# Side-chain edits in a minibinder against a MarR family regulator

A protein surface that mixes nonpolar side chains, charged groups and exposed backbone asks a binder to cover hydrocarbon without stranding polar atoms away from water. The site studied here, on a MarR family EPS-associated transcriptional regulator from an Omnitrophica bacterium, posed this problem to a 63-residue helical minibinder. All structures and effects on binding were computed, not measured.

Target sequence: MIEQAPREEILHIIRHLEDDPAATQRVLSNRLDISLGKTNYLLKELVKKGFIKVQSFSHNSGKLQKVNYLLTKEGFEERLRLTGYFLKAKEEEYNKMKKDWELLTNSPTQYSSSEVEKKPRRLLRLS

Starting binder: PPSKEELLEQELRKYARRRLRNSGDAARTDADISDDEVDAFLARNFSPRELEDMLEIFARAMQ

Co-folded model of the target and the binder:
Amino acid sequence: MIEQAPREEILHIIRHLEDDPAATQRVLSNRLDISLGKTNYLLKELVKKGFIKVQSFSHNSGKLQKVNYLLTKEGFEERLRLTGYFLKAKEEEYNKMKKDWELLTNSPTQYSSSEVEKKPRRLLRLS
Amino acid sequence: PPSKEELLEQELRKYARRRLRNSGDAARTDADISDDEVDAFLARNFSPRELEDMLEIFARAMQ
Repeated sequence: MIEQAPREEILHIIRHLEDDPAATQRVLSNRLDISLGKTNYLLKELVKKGFIKVQSFSHNSGKLQKVNYLLTKEGFEERLRLTGYFLKAKEEEYNKMKKDWELLTNSPTQYSSSEVEKKPRRLLRLS
Repeated sequence: PPSKEELLEQELRKYARRRLRNSGDAARTDADISDDEVDAFLARNFSPRELEDMLEIFARAMQ
């Protein structure tokens, strides 16, 4: 059984909740540029997996006033794992882009390490 | 540059402070939370094995 690559949205939600556990779903939705429905779904998945817990004010009347999303110990461990995963992925992307940039900027041909000394333009007006 | 252990400690201490700020009936600020209280929280909540596992996560990320 092979799981798909983790979703970066999960890392982003966790990091935001670390900074602001009282963030509303509307605030999270805006910051992540995703729908409220998707935000709600992802938060429910995090609760189901035990990565966050909901701290709320409620009575037997069922009226909720405020909700905090607190990262559990397991959620903190998952945040570290996701950070490592995406750090590696972004480093690989950076290295590929760096190679492309070096090829693009170094010469009109496909060599990158050879030092091509073209003579500078002659300064005809000065000499 | 920070070692893997230093990075992990920084993240653990931030986590602990967030939990301590929100653990009671009244919200606290970071200024109200001493380093000794943070140390006690971490000792209660993380075993040496769990810390080793987290350090390995950081080590993999640095490769």

Each mutant was built on and compared with the template, meaning the best design up to that point.

## Phe46→Ala

Phe46→Ala scored far below the starting design. Phenylalanine, in the loop preceding the binder's third helix, had rested against target Lys73. The mutant could not be placed reliably, so a supporting role for the ring could only be inferred.

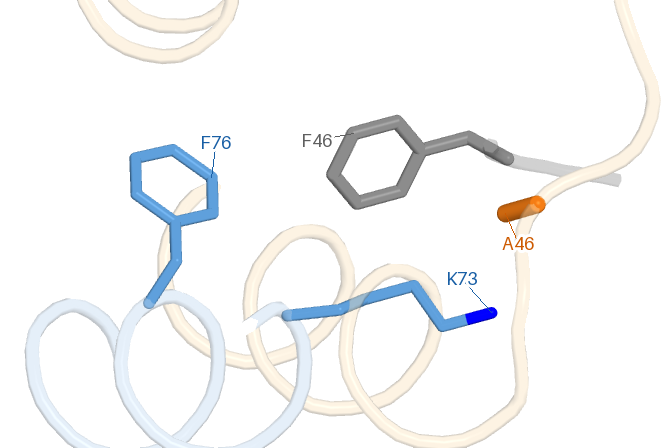
Phe46→Ala laid onto the earlier pose near target Lys73 and Phe76, with the old side chain gray, the new orange and target residues blue. Dashes in these pictures mark polar contacts in a single prediction; the discussion ignores those that don't recur across predictions.

## Arg18→His

Arg18→His was predicted to bind more tightly and became the template. In the first helix, arginine had touched target Glu18 and hydrogen-bonded to its backbone. Histidine kept both interactions, added a bond to the backbone of target Leu71, and lay against target Pro21 and Leu70. Its compact, polar ring probably suited a spot offering both backbone partners and nonpolar surface.

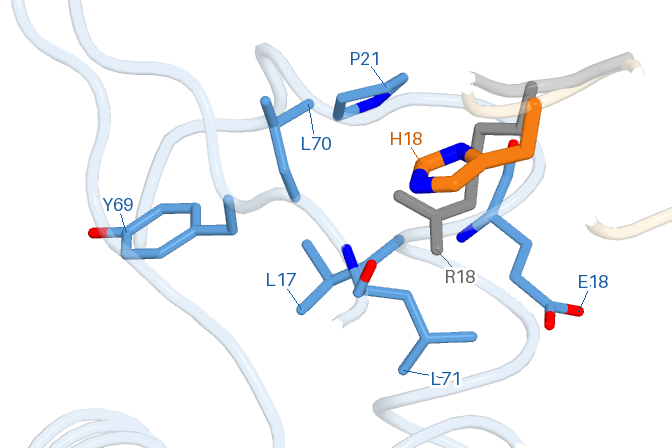
Arg18→His near target Glu18, Pro21, Leu70 and Leu71, with the old binder laid onto the new pose.

## Asn22→Phe/Phe46→Gln

Computed binding went down sharply with Asn22→Phe/Phe46→Gln. First-helix position 22 traded target Leu70 for Pro21, while Gln46 only grazed target Lys73. Losing Phe46 again seemed the likelier cause, although the edits were not separated.

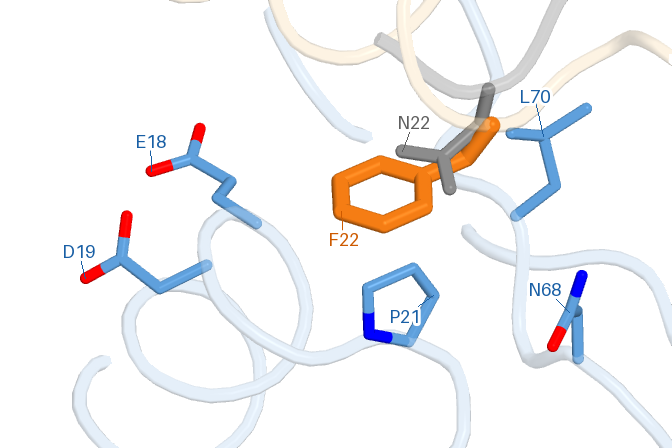
Asn22→Phe near target Pro21, Asn68 and Leu70.

## Arg19→Glu/Arg21→Lys

Arg19→Glu/Arg21→Lys was expected to hurt binding. These first-helix arginines had hydrogen-bonded to the target backbone at Leu71 and Glu18, respectively. Both bonds disappeared, and binder Tyr15 also lost its hold on target Leu71, suggesting that these backbone contacts mattered collectively.

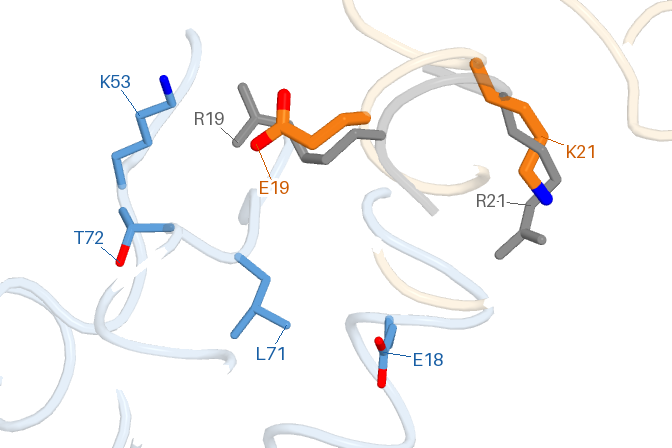
Arg19→Glu/Arg21→Lys near target Glu18, Lys53 and Leu71.

## Asn45→Glu/Met54→Tyr

Asn45→Glu/Met54→Tyr scored above the template, and both edits were carried forward. In the third helix, tyrosine covered target Phe76, Glu77 and Leu80 as methionine had, but also hydrogen-bonded to Glu77. In the second helix, Glu45 kept its backbone bond to target Lys73 and added packing against it. Either gain might have outweighed the bonds that binder Tyr15 and Arg19 lost to the backbone of target Leu71.

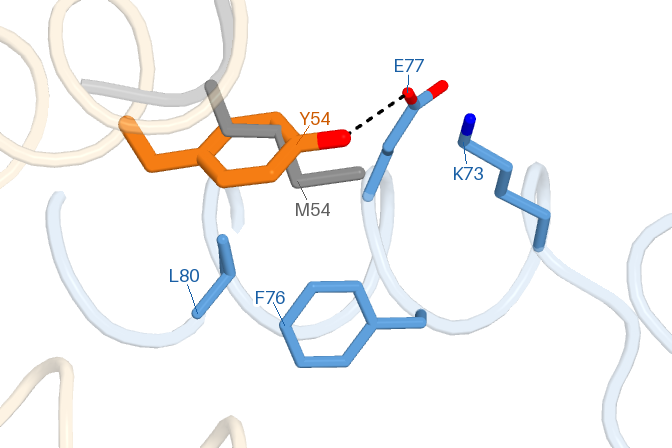
Met54→Tyr near target Phe76, Glu77 and Leu80.

## Lys14→Arg/Asp30→Pro

Lys14→Arg/Asp30→Pro left computed binding about level and was not retained. In the first helix, arginine preserved lysine's salt bridge to target Asp19, but lay near the like charge of target Arg79 as well as Arg15. Loop position 30 had no lasting target contact in either form.

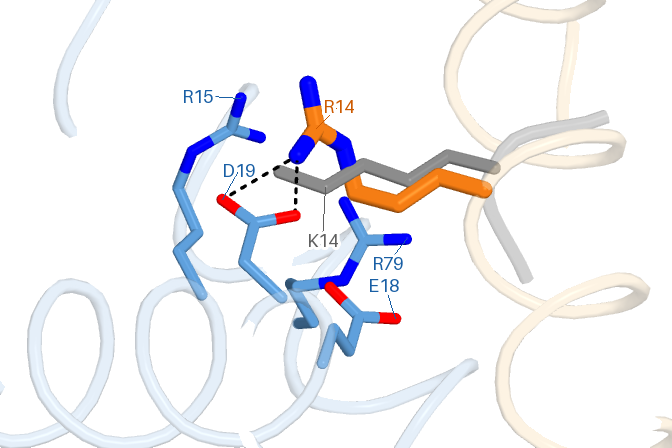
Lys14→Arg near target Arg15, Glu18, Asp19 and Arg79.

## Leu12→Ile/Asn22→Leu

The predicted effect of Leu12→Ile/Asn22→Leu was positive, making this mutant the template. Position 12, in the first helix, touched target Phe76 before and after. Position 22 exchanged a bond from its backbone to target Gln55 for packing against target Pro21, Asn68 and Leu70. Covering that largely nonpolar patch with leucine was a plausible explanation, though neither edit was tested alone.

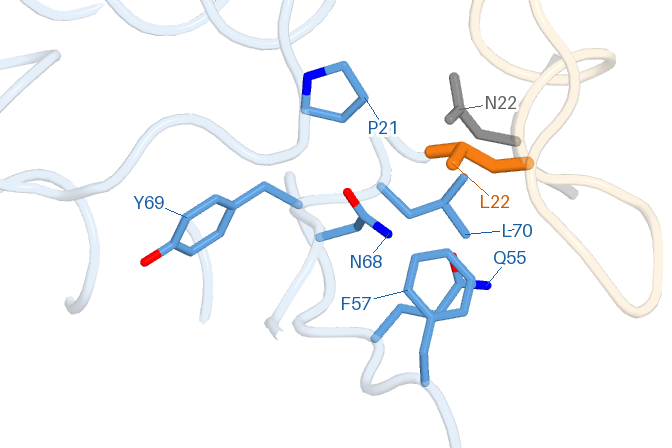
Asn22→Leu near target Pro21, Gln55, Asn68 and Leu70.

## Asp30→Pro

Alone, Asp30→Pro scored about the same as the template, which stayed in place. Neither residue engaged the target, and the loop apparently tolerated proline's restricted backbone.

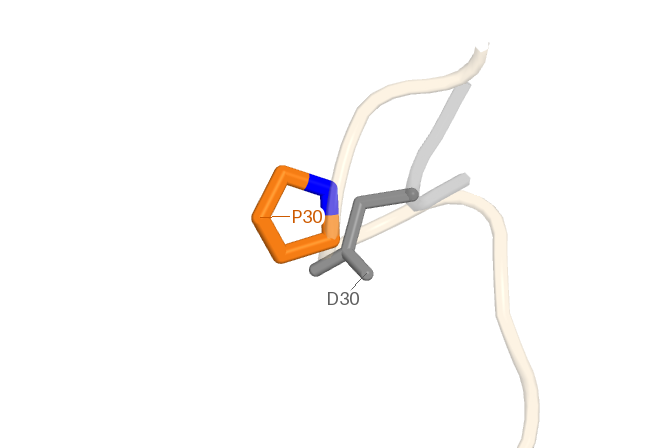
Asp30→Pro, with no target residue close enough to draw.

## Lys14→Arg

Lys14→Arg by itself had a neutral predicted effect and was set aside. Arginine added a salt bridge to target Glu18 and a hydrogen bond to the backbone of target Arg15. Repulsion from target Arg15 and Arg79 may have offset these gains.

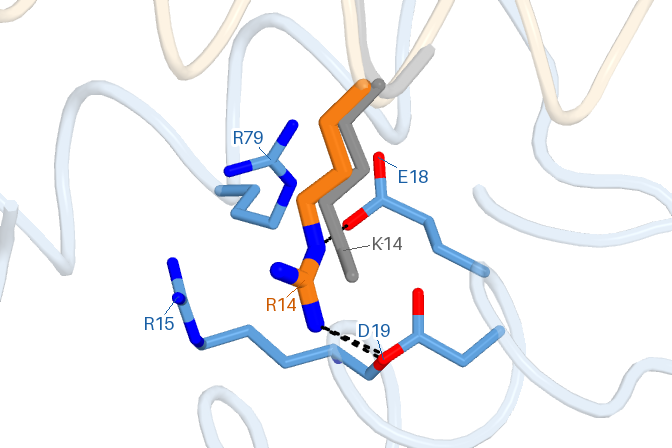
Lys14→Arg among target Arg15, Glu18, Asp19 and Arg79.

## Glu45→Ala/Ala61→Gly

Glu45→Ala/Ala61→Gly was predicted to bind more weakly. Ala45 retained the backbone bond to target Lys73 but lost the packing. In the third helix, Gly61 gave up alanine's contact with target Gly84 for a backbone-to-backbone bond with target Tyr85. Reduced packing at either site, or glycine's poor helix propensity, could have been responsible.

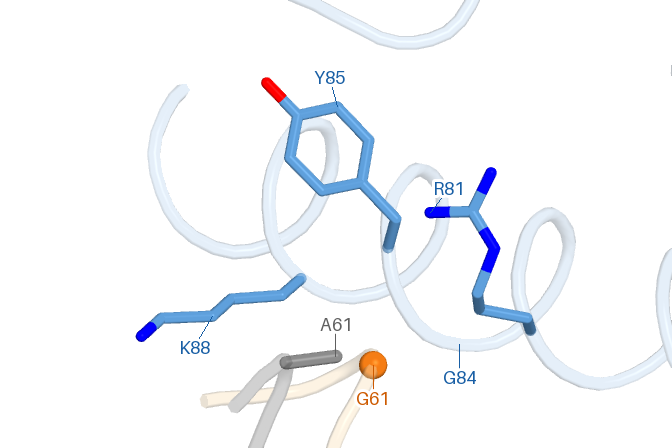
Ala61→Gly near target Gly84 and Tyr85.

## Ser23→Ala

Computed binding hardly moved with Ser23→Ala, and the template stood. Neither side chain at this loop position made persistent contact with the target.

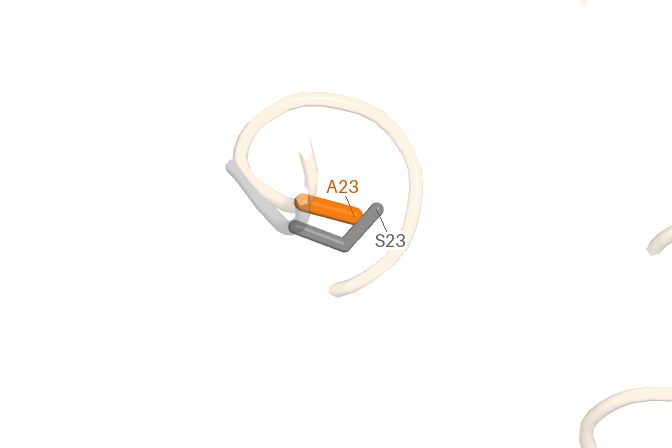
Ser23→Ala, with no target residue within drawing range.

## Ala26→Glu/Phe58→Leu

Ala26→Glu/Phe58→Leu scored level with the template and was not adopted. Loop position 26 stayed outside the interface. In the third helix, Leu58 kept phenylalanine's contact with target Leu80 but lost Thr83, which binder Leu7 now touched, perhaps in compensation.

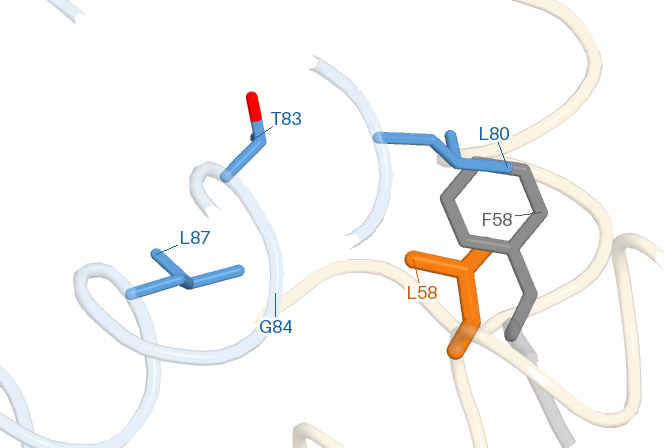
Phe58→Leu near target Leu80 and Thr83.

## Gln63→Ala

Gln63→Ala was expected to make little difference and was not kept. The binder's terminal glutamine had no stable partner, and alanine merely brushed target Lys88.

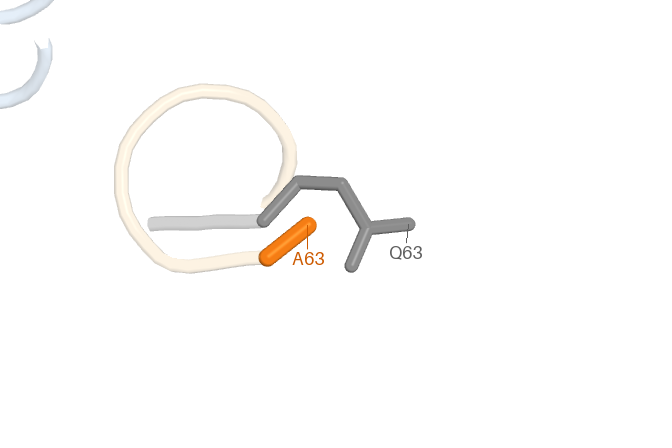
Gln63→Ala, with no target residue near enough to show.

## Phe46→Trp

Phe46→Trp was predicted to bind far more weakly. Tryptophan touched target Lys73 and Phe76 just as phenylalanine had, so its own contacts did not explain the result. Binder Arg19 and Ile57 lost their packing against target Leu70 and Leu80, respectively, hinting that the larger ring disturbed the wider fit.

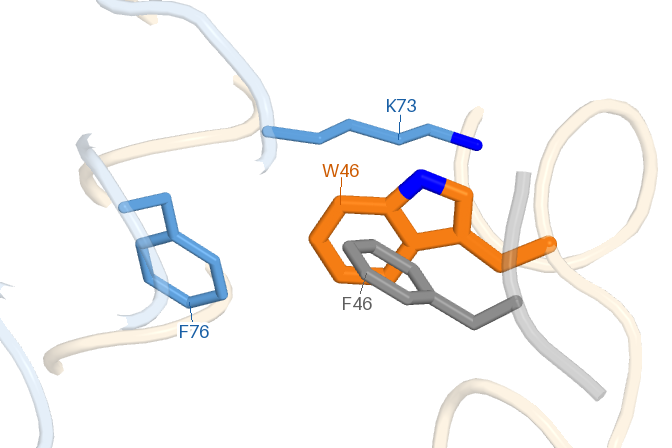
Phe46→Trp beside target Lys73 and Phe76.

## Asp53→Arg

Asp53→Arg left computed binding essentially unchanged, and the template remained. This previously unengaged third-helix position formed a salt bridge with target Glu77, while binder Tyr54 lost its hydrogen bond to the same residue. One polar interaction seemingly replaced another.

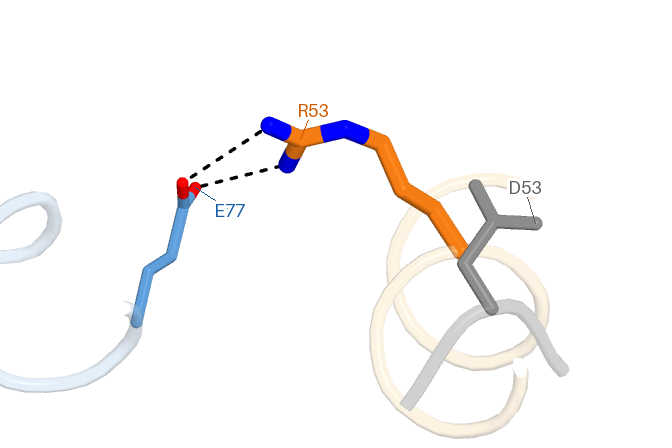
Asp53→Arg beside target Glu77.

## Lys14→Glu/Phe58→Lys

The predicted effect of Lys14→Glu/Phe58→Lys was strongly negative. No dependable pose emerged, leaving the explanation tentative. In the template's arrangement, Glu14 would have faced the acidic target residues Glu18 and Asp19, and Lys58 would have brought a charge against target Leu80. Either mismatch could have been costly.

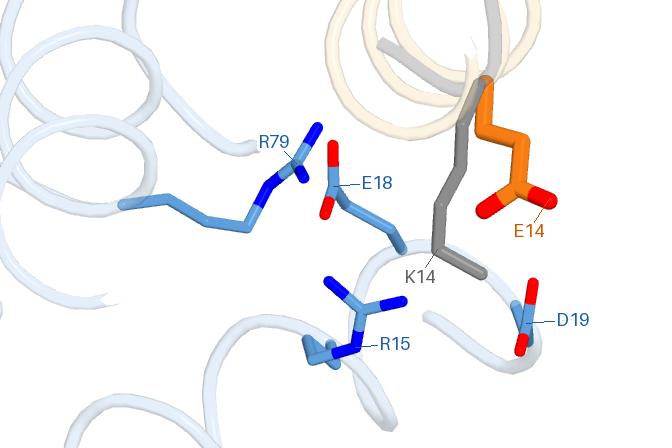
Lys14→Glu laid onto the earlier pose near target Arg15, Glu18, Asp19 and Arg79.

## Lys14→Arg/Ala26→Glu

Lys14→Arg/Ala26→Glu scored on a par with the template and did not replace it. Arginine again preserved the salt bridge to target Asp19, and Glu26 found no steady partner, consistent with the earlier mutants at both positions.

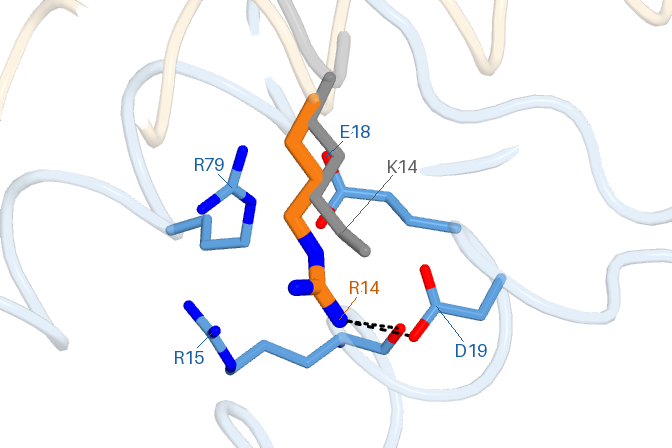
Lys14→Arg beside target Arg15, Glu18, Asp19 and Arg79.

## Phe58→Leu/Gln63→Ala

Computed binding held steady with Phe58→Leu/Gln63→Ala, which was not carried forward. Leu58 again retained target Leu80 while binder Leu7 took over target Thr83, and Ala63 scarcely reached target Lys88. Position 58 apparently did not require an aromatic ring.

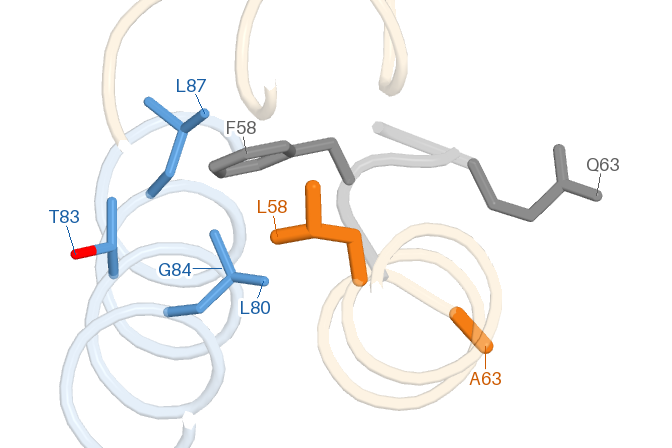
Phe58→Leu/Gln63→Ala with target Leu80, Thr83, Gly84 and Leu87.

## His18→Glu/Leu22→Gln

His18→Glu/Leu22→Gln scored far below the template. The binder's new glutamate lost histidine's hydrogen bonds to the target backbone and touched only target Glu18, a like charge. Gln22 still met target Pro21 and Leu70 but lost Asn68. Both edits probably matched this patch poorly, though their shares could not be separated.

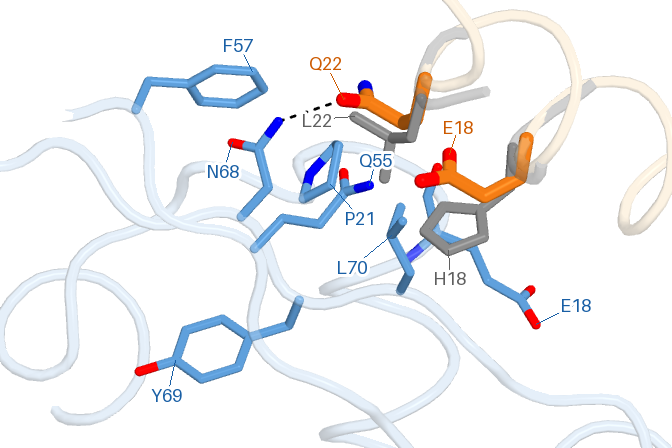
His18→Glu/Leu22→Gln near target Glu18, Pro21, Asn68 and Leu70.

## Leu12→Ile/Arg18→His/Asn22→Leu/Asn45→Glu/Met54→Tyr

The best design overall combined these five edits. It scored far above the starting binder, and its interface was modelled with confidence.

Final binder: PPSKEELLEQEIRKYARHRLRLSGDAARTDADISDDEVDAFLAREFSPRELEDYLEIFARAMQ

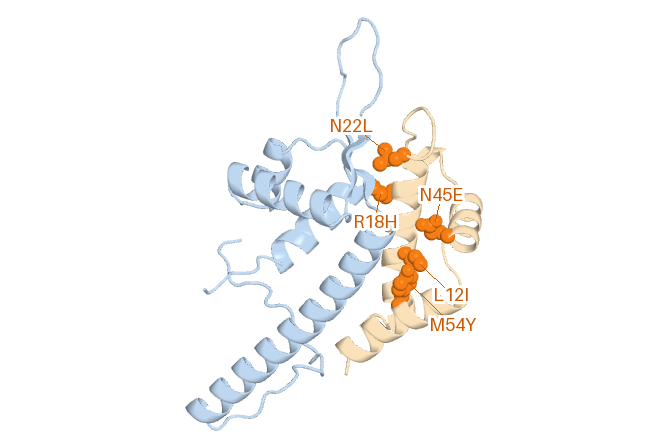
The final complex, with the target pale blue, the binder pale orange and side chains that differ from the start as orange spheres.

The predictions favored a binder that covered two neighbouring patches. At target Pro21, Leu70 and Leu71, they preferred a compact ring able to hydrogen-bond to backbone at binder position 18, where histidine was the only improvement isolated by a single edit. An aliphatic side chain at 22 accompanied a further gain, and the arginines at 19 and 21 were better left in place as a pair. Along the target helix bearing Lys73, Phe76 and Leu80, binder Ile12, Tyr15, Phe46, Tyr54 and Phe58 supplied much of the packing. Position 46 appeared to need phenylalanine's particular size and shape, 54 accommodated an aromatic hydrogen-bond donor, and 58 accepted either phenylalanine or leucine.

Around these patches, the favored design had a positive residue at binder position 14 facing target Asp19, binder Glu11 and Glu50 paired with basic target residues, and binder Glu45 and Ala61 in close contact with the target helix. The predictions argued against shrinking or enlarging residue 46, trimming 45 and 61 together, combining an acid at 18 with an amide at 22, or combining an acid at 14 with a charge at 58. Extra salt bridges from positions 14 and 53, and edits at loop positions 23, 26, 30 and 63, brought no computed benefit.